The target was the bacterial molybdopterin synthase sulfur carrier subunit: MLEVLAMLITVQIPSSLRAECGGSAQLEVSAENVQQALDELQRTQPQLYRNVCDETGSLRKHMNLFVNESLLNRRDGPQTELRSGDTLFIMTAVSGG

The starting binder was a 124-residue nanobody: QVQLQESGGGLVQAGGSLRLSCAASGRTISDYSMGWFRQAPGKEREFVATVSISGSSTVYADFVKGRFTLSRDNAKNMVYLQMNSLKPEDTAVYYCGASEFEKPIAIEGLYEYWGQGTQVTVSS

A model of the two together, with the target as the first chain:
């Protein structure tokens, strides 16, 4: 196998959650799909992760994920493939607006 | 929880100008990127302009073509859209939106808070 780094993904953090990851507006993770990105956050940013996913590993009902410009489907979203340079947005679901 | 209220809409002749205002309350806009979108009858809401949290980036939709100017005044908790050289095609309800992301730009879903809208009608 070539010594190729895994896909470097930028994770954008909304201002309301930045305290949970040391004040960072964005993080870099190595992942080939959304589920791997979430797994990496669980390992490296556990406080942020708990706000995003519940104890079963499912995305909390008040959270949404975007990859680049697309809202991810909760059912199939975790399998979404990621490429180097992609951006994952973590945001609160807007149920009232 | 920021609340947004647009004002300044109305009826104007083609070629005229209007200045839209967006007043924010509940929270300071200094933590938000601020944008304007519009929706004409029977159409989807479309991006008009946005300014980043830091104020370092202002982006306009291509159809603006220099006719509109977006500005933010964090001290007054206000956002303004100066609209010049108005055309009948600019007729729409204009919405102010706020996003916790630095560069949401034209991605409507990244704006978490919205005003009720203000009607702009441009007659020929």
């Amino acid at each position: 196998m070539l010594e190729v780094l895994a896909m470097l993904i930028t994770v954008q953090i909304p201002s309301s959650l930045r305290a949970e990851c040391g004040g960072s507006a964005q993080l870099e993770v190595s992942a080939e799909n959304v589920q791997q990105a979430l797994d990496e956050l669980q390992r490296t940013q556990p406080q942020l992760y708990r706000n995003v996913c519940d104890e079963t590993g499912s995305l909390r009902k008040h959270m949404n994920l975007f990859v680049n410009e697309s809202l991810l489907n909760r059912r199939d979203g975790p399998q979404t493939e990621l490429r180097s340079g992609d951006t994952l947005f973590i945001m609160t679901a807007v149920s009232g607006g | 929880q920021v609340q947004l209220q647009e004002s300044g809409g109305g009826l104007v002749q083609a070629g005229g100008s209007l200045r839209l205002s967006c007043a924010a309350s509940g929270r300071t806009i200094s933590d938000y990127s601020m944008g304007w979108f519009r929706q004409a009858p029977g159409k989807e809401r479309e991006f008009v302009a946005t300014v980043s949290i830091s104020g370092s980036s202002t982006v306009y939709a291509d159809f603006v073509k220099g006719r509109f100017t977006l500005s933010r005044d964090n001290a007054k908790n206000m956002v303004y859209l100066q609209m010049n050289s108005l055309k009948p095609e600019d007729t729409a309800v204009y919405y102010c939106g706020a996003s916790e992301f630095e560069k949401p730009i034209a991605i409507e879903g990244l704006y978490e808070y919205w005003g009720q809208g203000t009607q702009v009608t441009v007659s020929s």

The site comprised target strand residues Q12, F66 and F89–M91, helix residue R18, and loop residues including I13–S15 and E69. The binder engaged it through CDR3 residues E100, F101, I107, L110 and E112. Numbering is sequential along each chain and follows no antibody scheme. All structures and binding outcomes described here were computed, not measured.

## Design 1: F101Y

With F101Y, the complex was predicted to form less readily. Binder F101 had nestled among target Q12, I13, P14, F89, I90 and M91. The variant could not be placed reliably, but this largely nonpolar pocket may accommodate an added hydroxyl poorly.

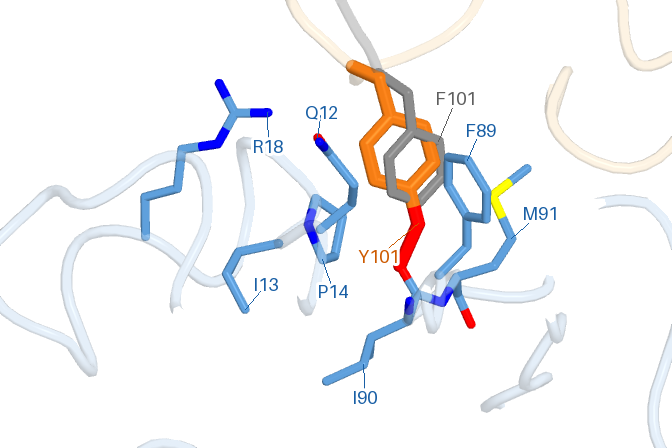
F101Y, with the old side chain in gray, the new in orange, and target Q12–P14, R18 and F89–M91 in blue. In every panel, a dashed line is a polar contact in that particular model; a bond that most other predictions lack is treated as absent in the text.

## Design 2: F101N

Relative to the running best, still the starting nanobody, F101N gave a poorer predicted binder. No dependable pose emerged. Small, polar asparagine probably could not span the space between target P14 and F89 as the phenyl ring had.

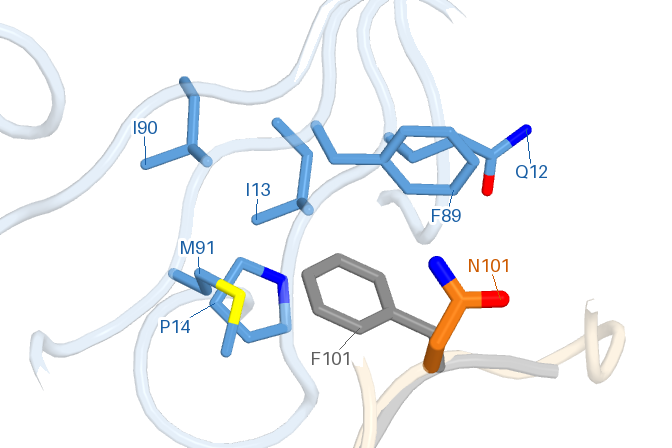
F101N overlaid on the earlier pose, beside target Q12–P14 and F89–M91.

## Design 3: I107T, L110I, E112W

Carrying I107T, L110I and E112W, the nanobody was expected to bind less readily. Binder I107 had rested against target E69, L110 against target F66, F89 and M91, and E112 against target M91 and V94. The new contacts were uncertain, and the effects of β-branching at 107 and 110 could not be separated from bulk at 112.

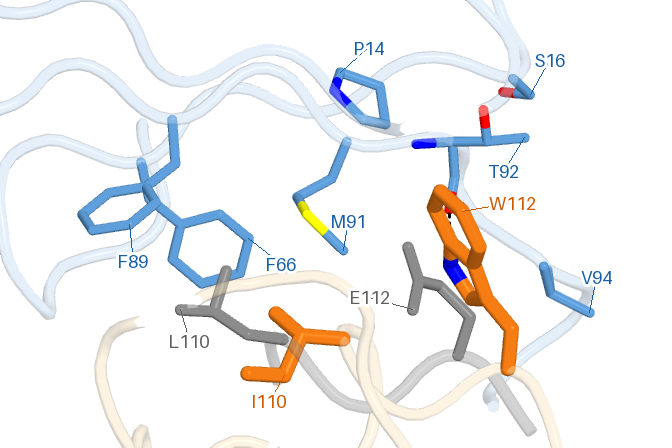
E112W and L110I, with target residues including F66, F89, M91 and V94.

## Design 4: G109V

The G109V variant showed reduced predicted binding. Binder G109, in CDR3, had only grazed target F66 and M91. Branched valine might crowd that space or restrict the loop backbone, although no trustworthy pose was available to show either.

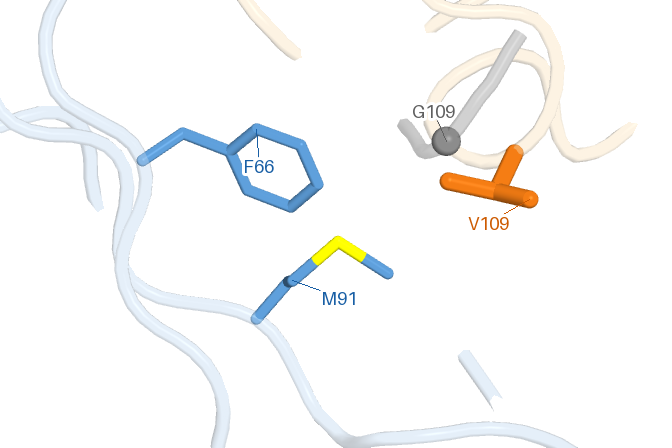
G109V beside target F66 and M91.

## Design 5: F101W

F101W left the nanobody a weaker predicted binder, with no settled placement. Tryptophan preserved aromatic character, so the loss suggested that the pocket between target P14, F89 and M91 did not suit the larger indole.

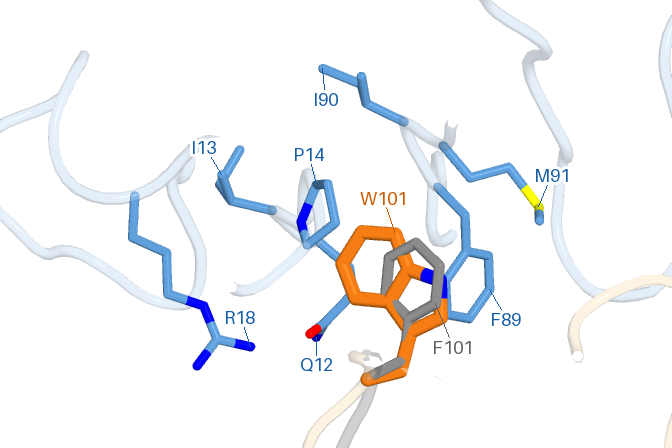
F101W superimposed on the earlier pose, with target Q12–P14, R18 and F89–M91.

## Design 6: F101E

After F101E, the complex was expected to form less readily, and its geometry was unresolved. Occupying the phenylalanine's place against target I13, P14 and F89 would presumably strip water from the carboxylate without compensating interactions.

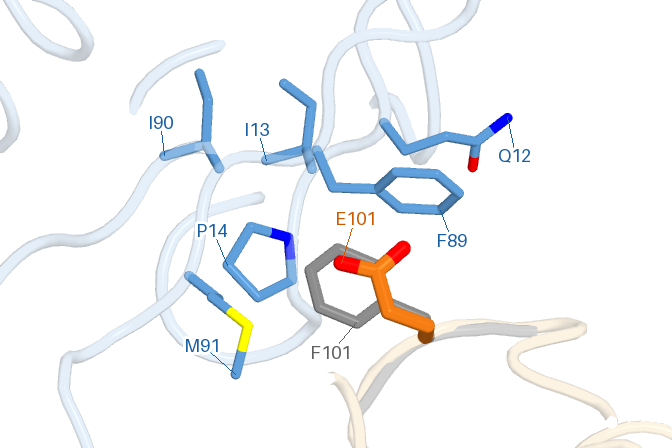
F101E laid onto the earlier pose, among target Q12–P14 and F89–M91.

## Design 7: E100Y

E100Y made the nanobody a poorer modelled binder than the running best. Binder E100 had lain against target P14, hydrogen-bonding to target S15 and S16 through its side chain and to target R18 through its backbone. The variant's pose was doubtful, but tyrosine may have been too bulky for so close an approach.

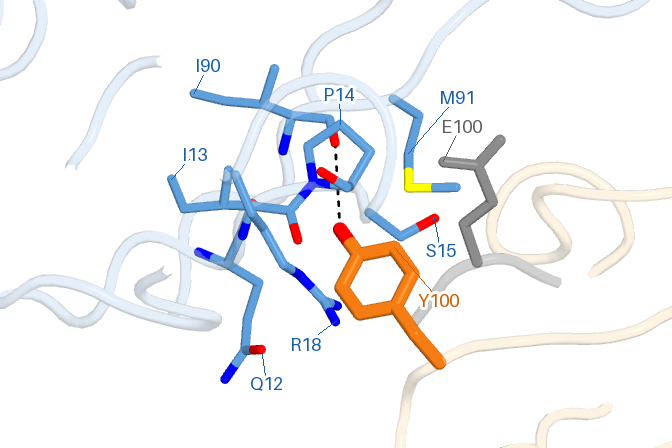
E100Y near target Q12–S15, R18, I90 and M91.

## Design 8: F101Y, G109Q, L110N

With F101Y, G109Q and L110N, the nanobody was predicted to bind less readily and lacked a reliable pose. All added polar groups where the binder had faced hydrophobic target F66, F89 and M91. F101Y had been unfavorable alone, and the contributions of the others remained unknown.

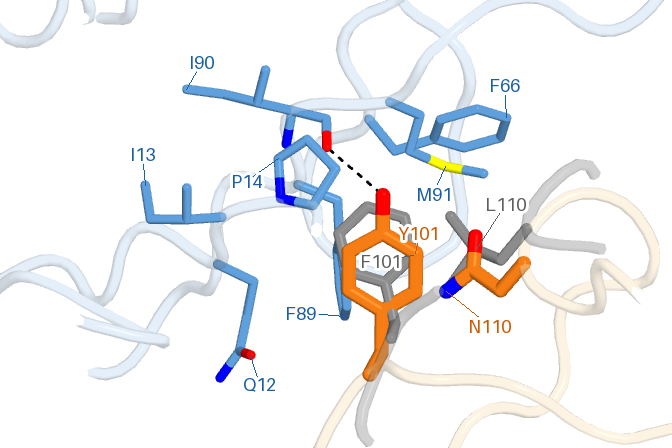
F101Y and L110N, with target Q12–P14, F66 and F89–M91.

## Design 9: L110F

The L110F variant showed reduced binding in the prediction, and its contacts could not be assigned. Binder L110 had fitted against target F66, F89 and M91. Because phenylalanine is also hydrophobic, its larger, flatter shape was the likelier difficulty.

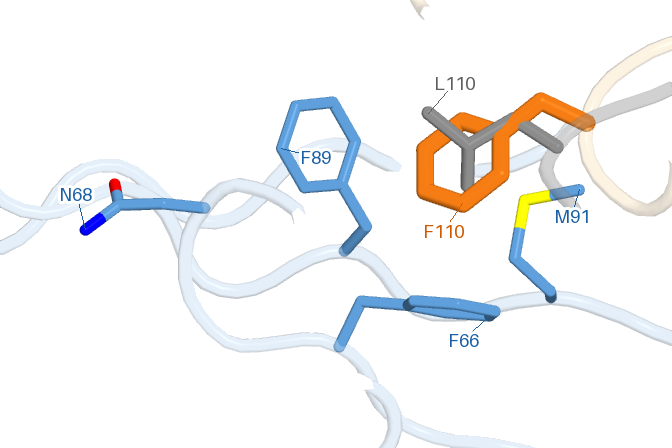
L110F beside target F66, N68, F89 and M91.

## Design 10: I107L, L110F, E112M

I107L, L110F and E112M together left a weaker predicted binder of uncertain orientation. Leucine in place of the isoleucine by target E69, and methionine in place of the glutamate by target M91 and V94, did not rescue L110F.

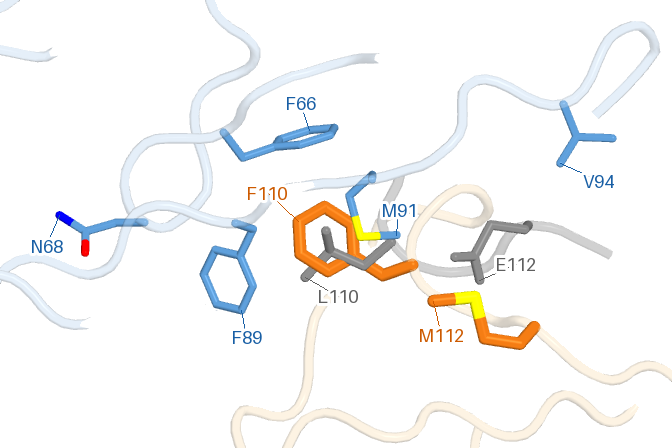
L110F and E112M, with target F66, N68, F89, M91 and V94.

## Design 11: G109S

With G109S, the complex was computed to form less readily. No clear pose explained the result. Serine adds little bulk, so its hydroxyl may have been a poor match for nonpolar target F66 and M91, which the glycine had skimmed.

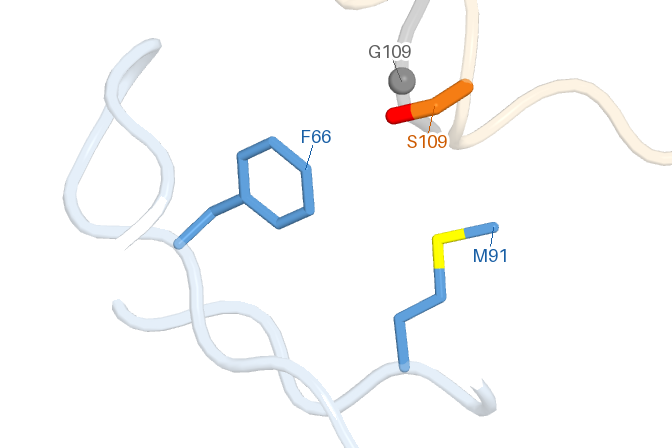
G109S near target F66 and M91.

## Design 12: E100R, F101L, G109K

Relative to the running best, E100R, F101L and G109K gave a poorer predicted binder that could not be positioned dependably. Long cationic side chains replaced the residues beside target S15 and F66, and the ring contacting target P14 and F89 was removed. Any of these could have contributed.

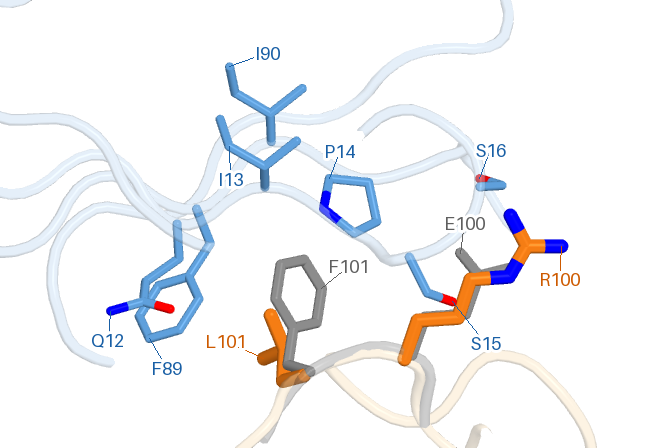
F101L and E100R overlaid on the earlier pose, with target Q12–S16, F89 and I90.

## Design 13: G109D, L110R, E112D

Bearing G109D, L110R and E112D, the nanobody was expected to bind less readily. Its pose was unresolved. Charges facing target F66, F89 and M91 were a plausible cause, although shortening binder E112 might also have cost packing against target V94.

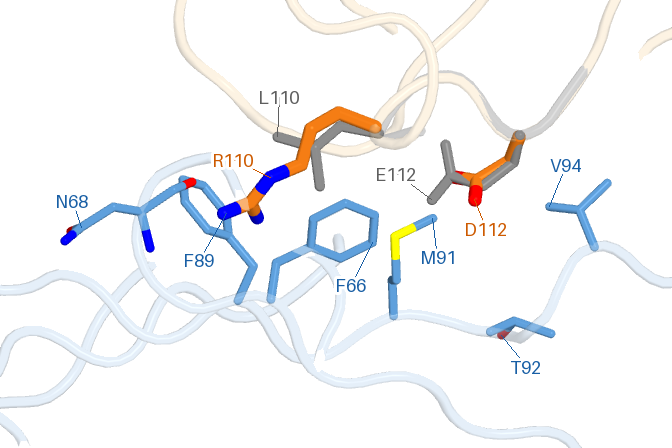
L110R and E112D laid onto the earlier pose, with target residues including F66, F89, M91 and V94.

## Design 14: F101K

The F101K variant showed reduced predicted binding and no credible placement. Lysine's flexible, charged side chain was probably a poor replacement for a flat ring between target P14 and F89.

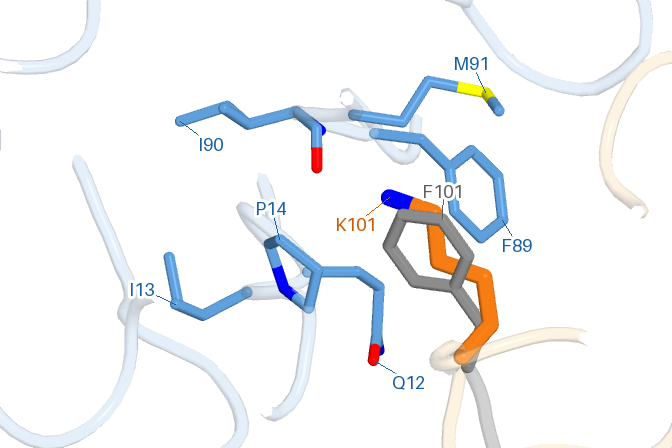
F101K superimposed on the earlier pose, among target Q12–P14 and F89–M91.

## Design 15: E100T, F101Y, E112R

E100T, F101Y and E112R left a weaker modelled binder whose contacts were uncertain. The design introduced β-branching near target P14 and S15 and reversed a charge near target M91 and V94, but F101Y alone might have accounted for the loss.

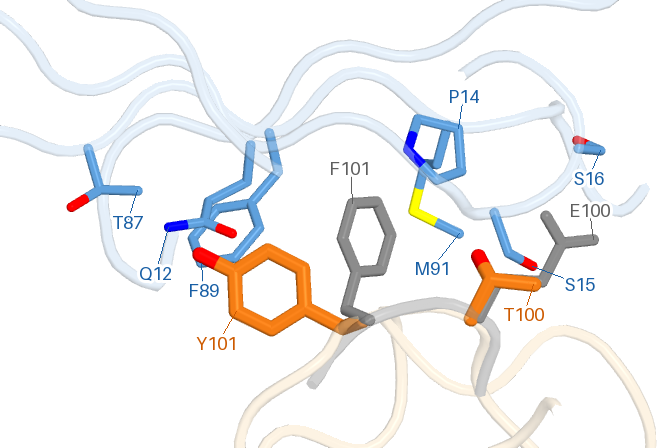
F101Y and E100T overlaid on the earlier pose, with target residues including Q12, P14–S16, F89 and M91.

## Design 16: K103I

With K103I, the complex was predicted to form far more readily. Binder K103, in CDR3, had made no persistent target contact, whereas I103 packed against target Q12 and F89. Isoleucine probably extended the hydrophobic surface around binder F101, which touched the same residues. This design became the running best, and K103I was carried forward.

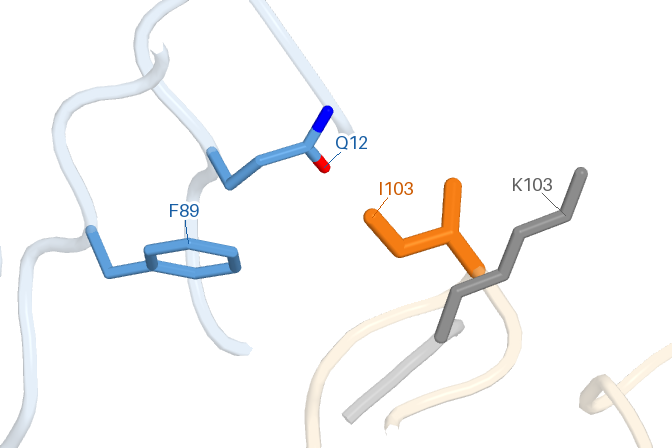
K103I beside target Q12 and F89.

## Design 17: E100L, E102S, I103L

Relative to the new running best, E100L, E102S and I103L gave a far poorer predicted binder with no reliable pose. Leucine at 100 could not keep the hydrogen bonds to target S16, serine shortened the CDR3 side chain resting on target A25, and leucine at 103 reshaped the one against target Q12 and F89. No substitution was isolated as the cause, and none was kept.

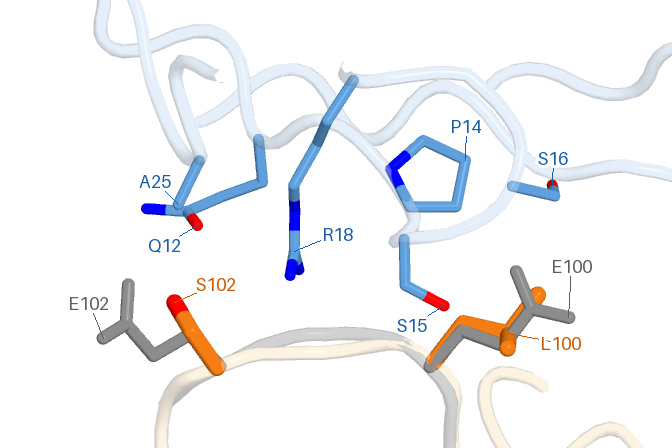
E100L and E102S laid onto the earlier pose, with target Q12, P14–S16, R18 and A25.

## Design 18: I53A, E100A, G109A

With I53A, E100A and G109A, the nanobody was predicted to bind more readily than the running best, and all were retained. Binder A100 lost the glutamate's hydrogen bonds to target S16, but kept packing against target P14 and backbone hydrogen bonds to target S15 and R18, and gained contact with target M91. Binder A109 settled against target F66, which glycine had only brushed. In CDR2, I53A removed a marginal contact with target R18.

Elsewhere, binder E102 gained a salt bridge to target R18 and binder L110 gained packing against target M91, while binder F101 and E112 lost contact with target I90 and M91, respectively. Small methyl groups may have let CDR3 seat more favorably, but no single substitution could be credited.

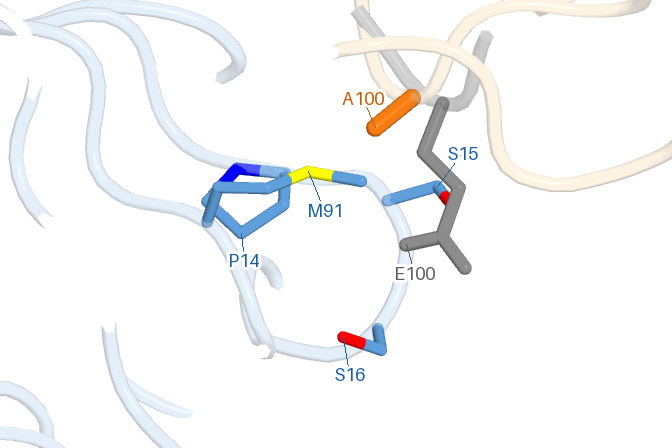
E100A beside target P14, S15, S16 and M91.

## Overall best and site preferences

Design 18, combining I53A, E100A, K103I and G109A, was the overall best, with far better predicted binding than the start: QVQLQESGGGLVQAGGSLRLSCAASGRTISDYSMGWFRQAPGKEREFVATVSASGSSTVYADFVKGRFTLSRDNAKNMVYLQMNSLKPEDTAVYYCGASAFEIPIAIEALYEYWGQGTQVTVSS

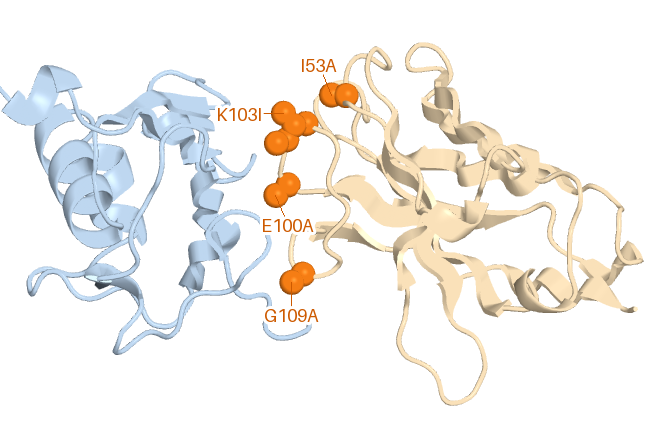
The final complex, with the target in pale blue, the binder in pale orange, and side chains differing from the start as orange spheres.

The predictions favored a CDR3 that covered target P14, F66, F89 and M91 with closely fitting hydrophobic side chains: phenylalanine at 101, leucine at 110 and isoleucine at 103, the last supplying the only gain traced to a single substitution. Binder I105 and I107 added packing against target F89 and E69, respectively. Alanine appeared to suit binder positions 100 and 109, although it was tested only in combination. Polar contacts came from the binder backbone at 100, the E102 salt bridge to target R18, and an E112 hydrogen bond to target S15.

The predictions disfavored larger aromatic, polar or charged residues at binder position 101, tyrosine at 100, valine or serine at 109, and phenylalanine at 110. Overall, they favored preserving the hydrophobic core of the interface and adding compact nonpolar contacts at its edge.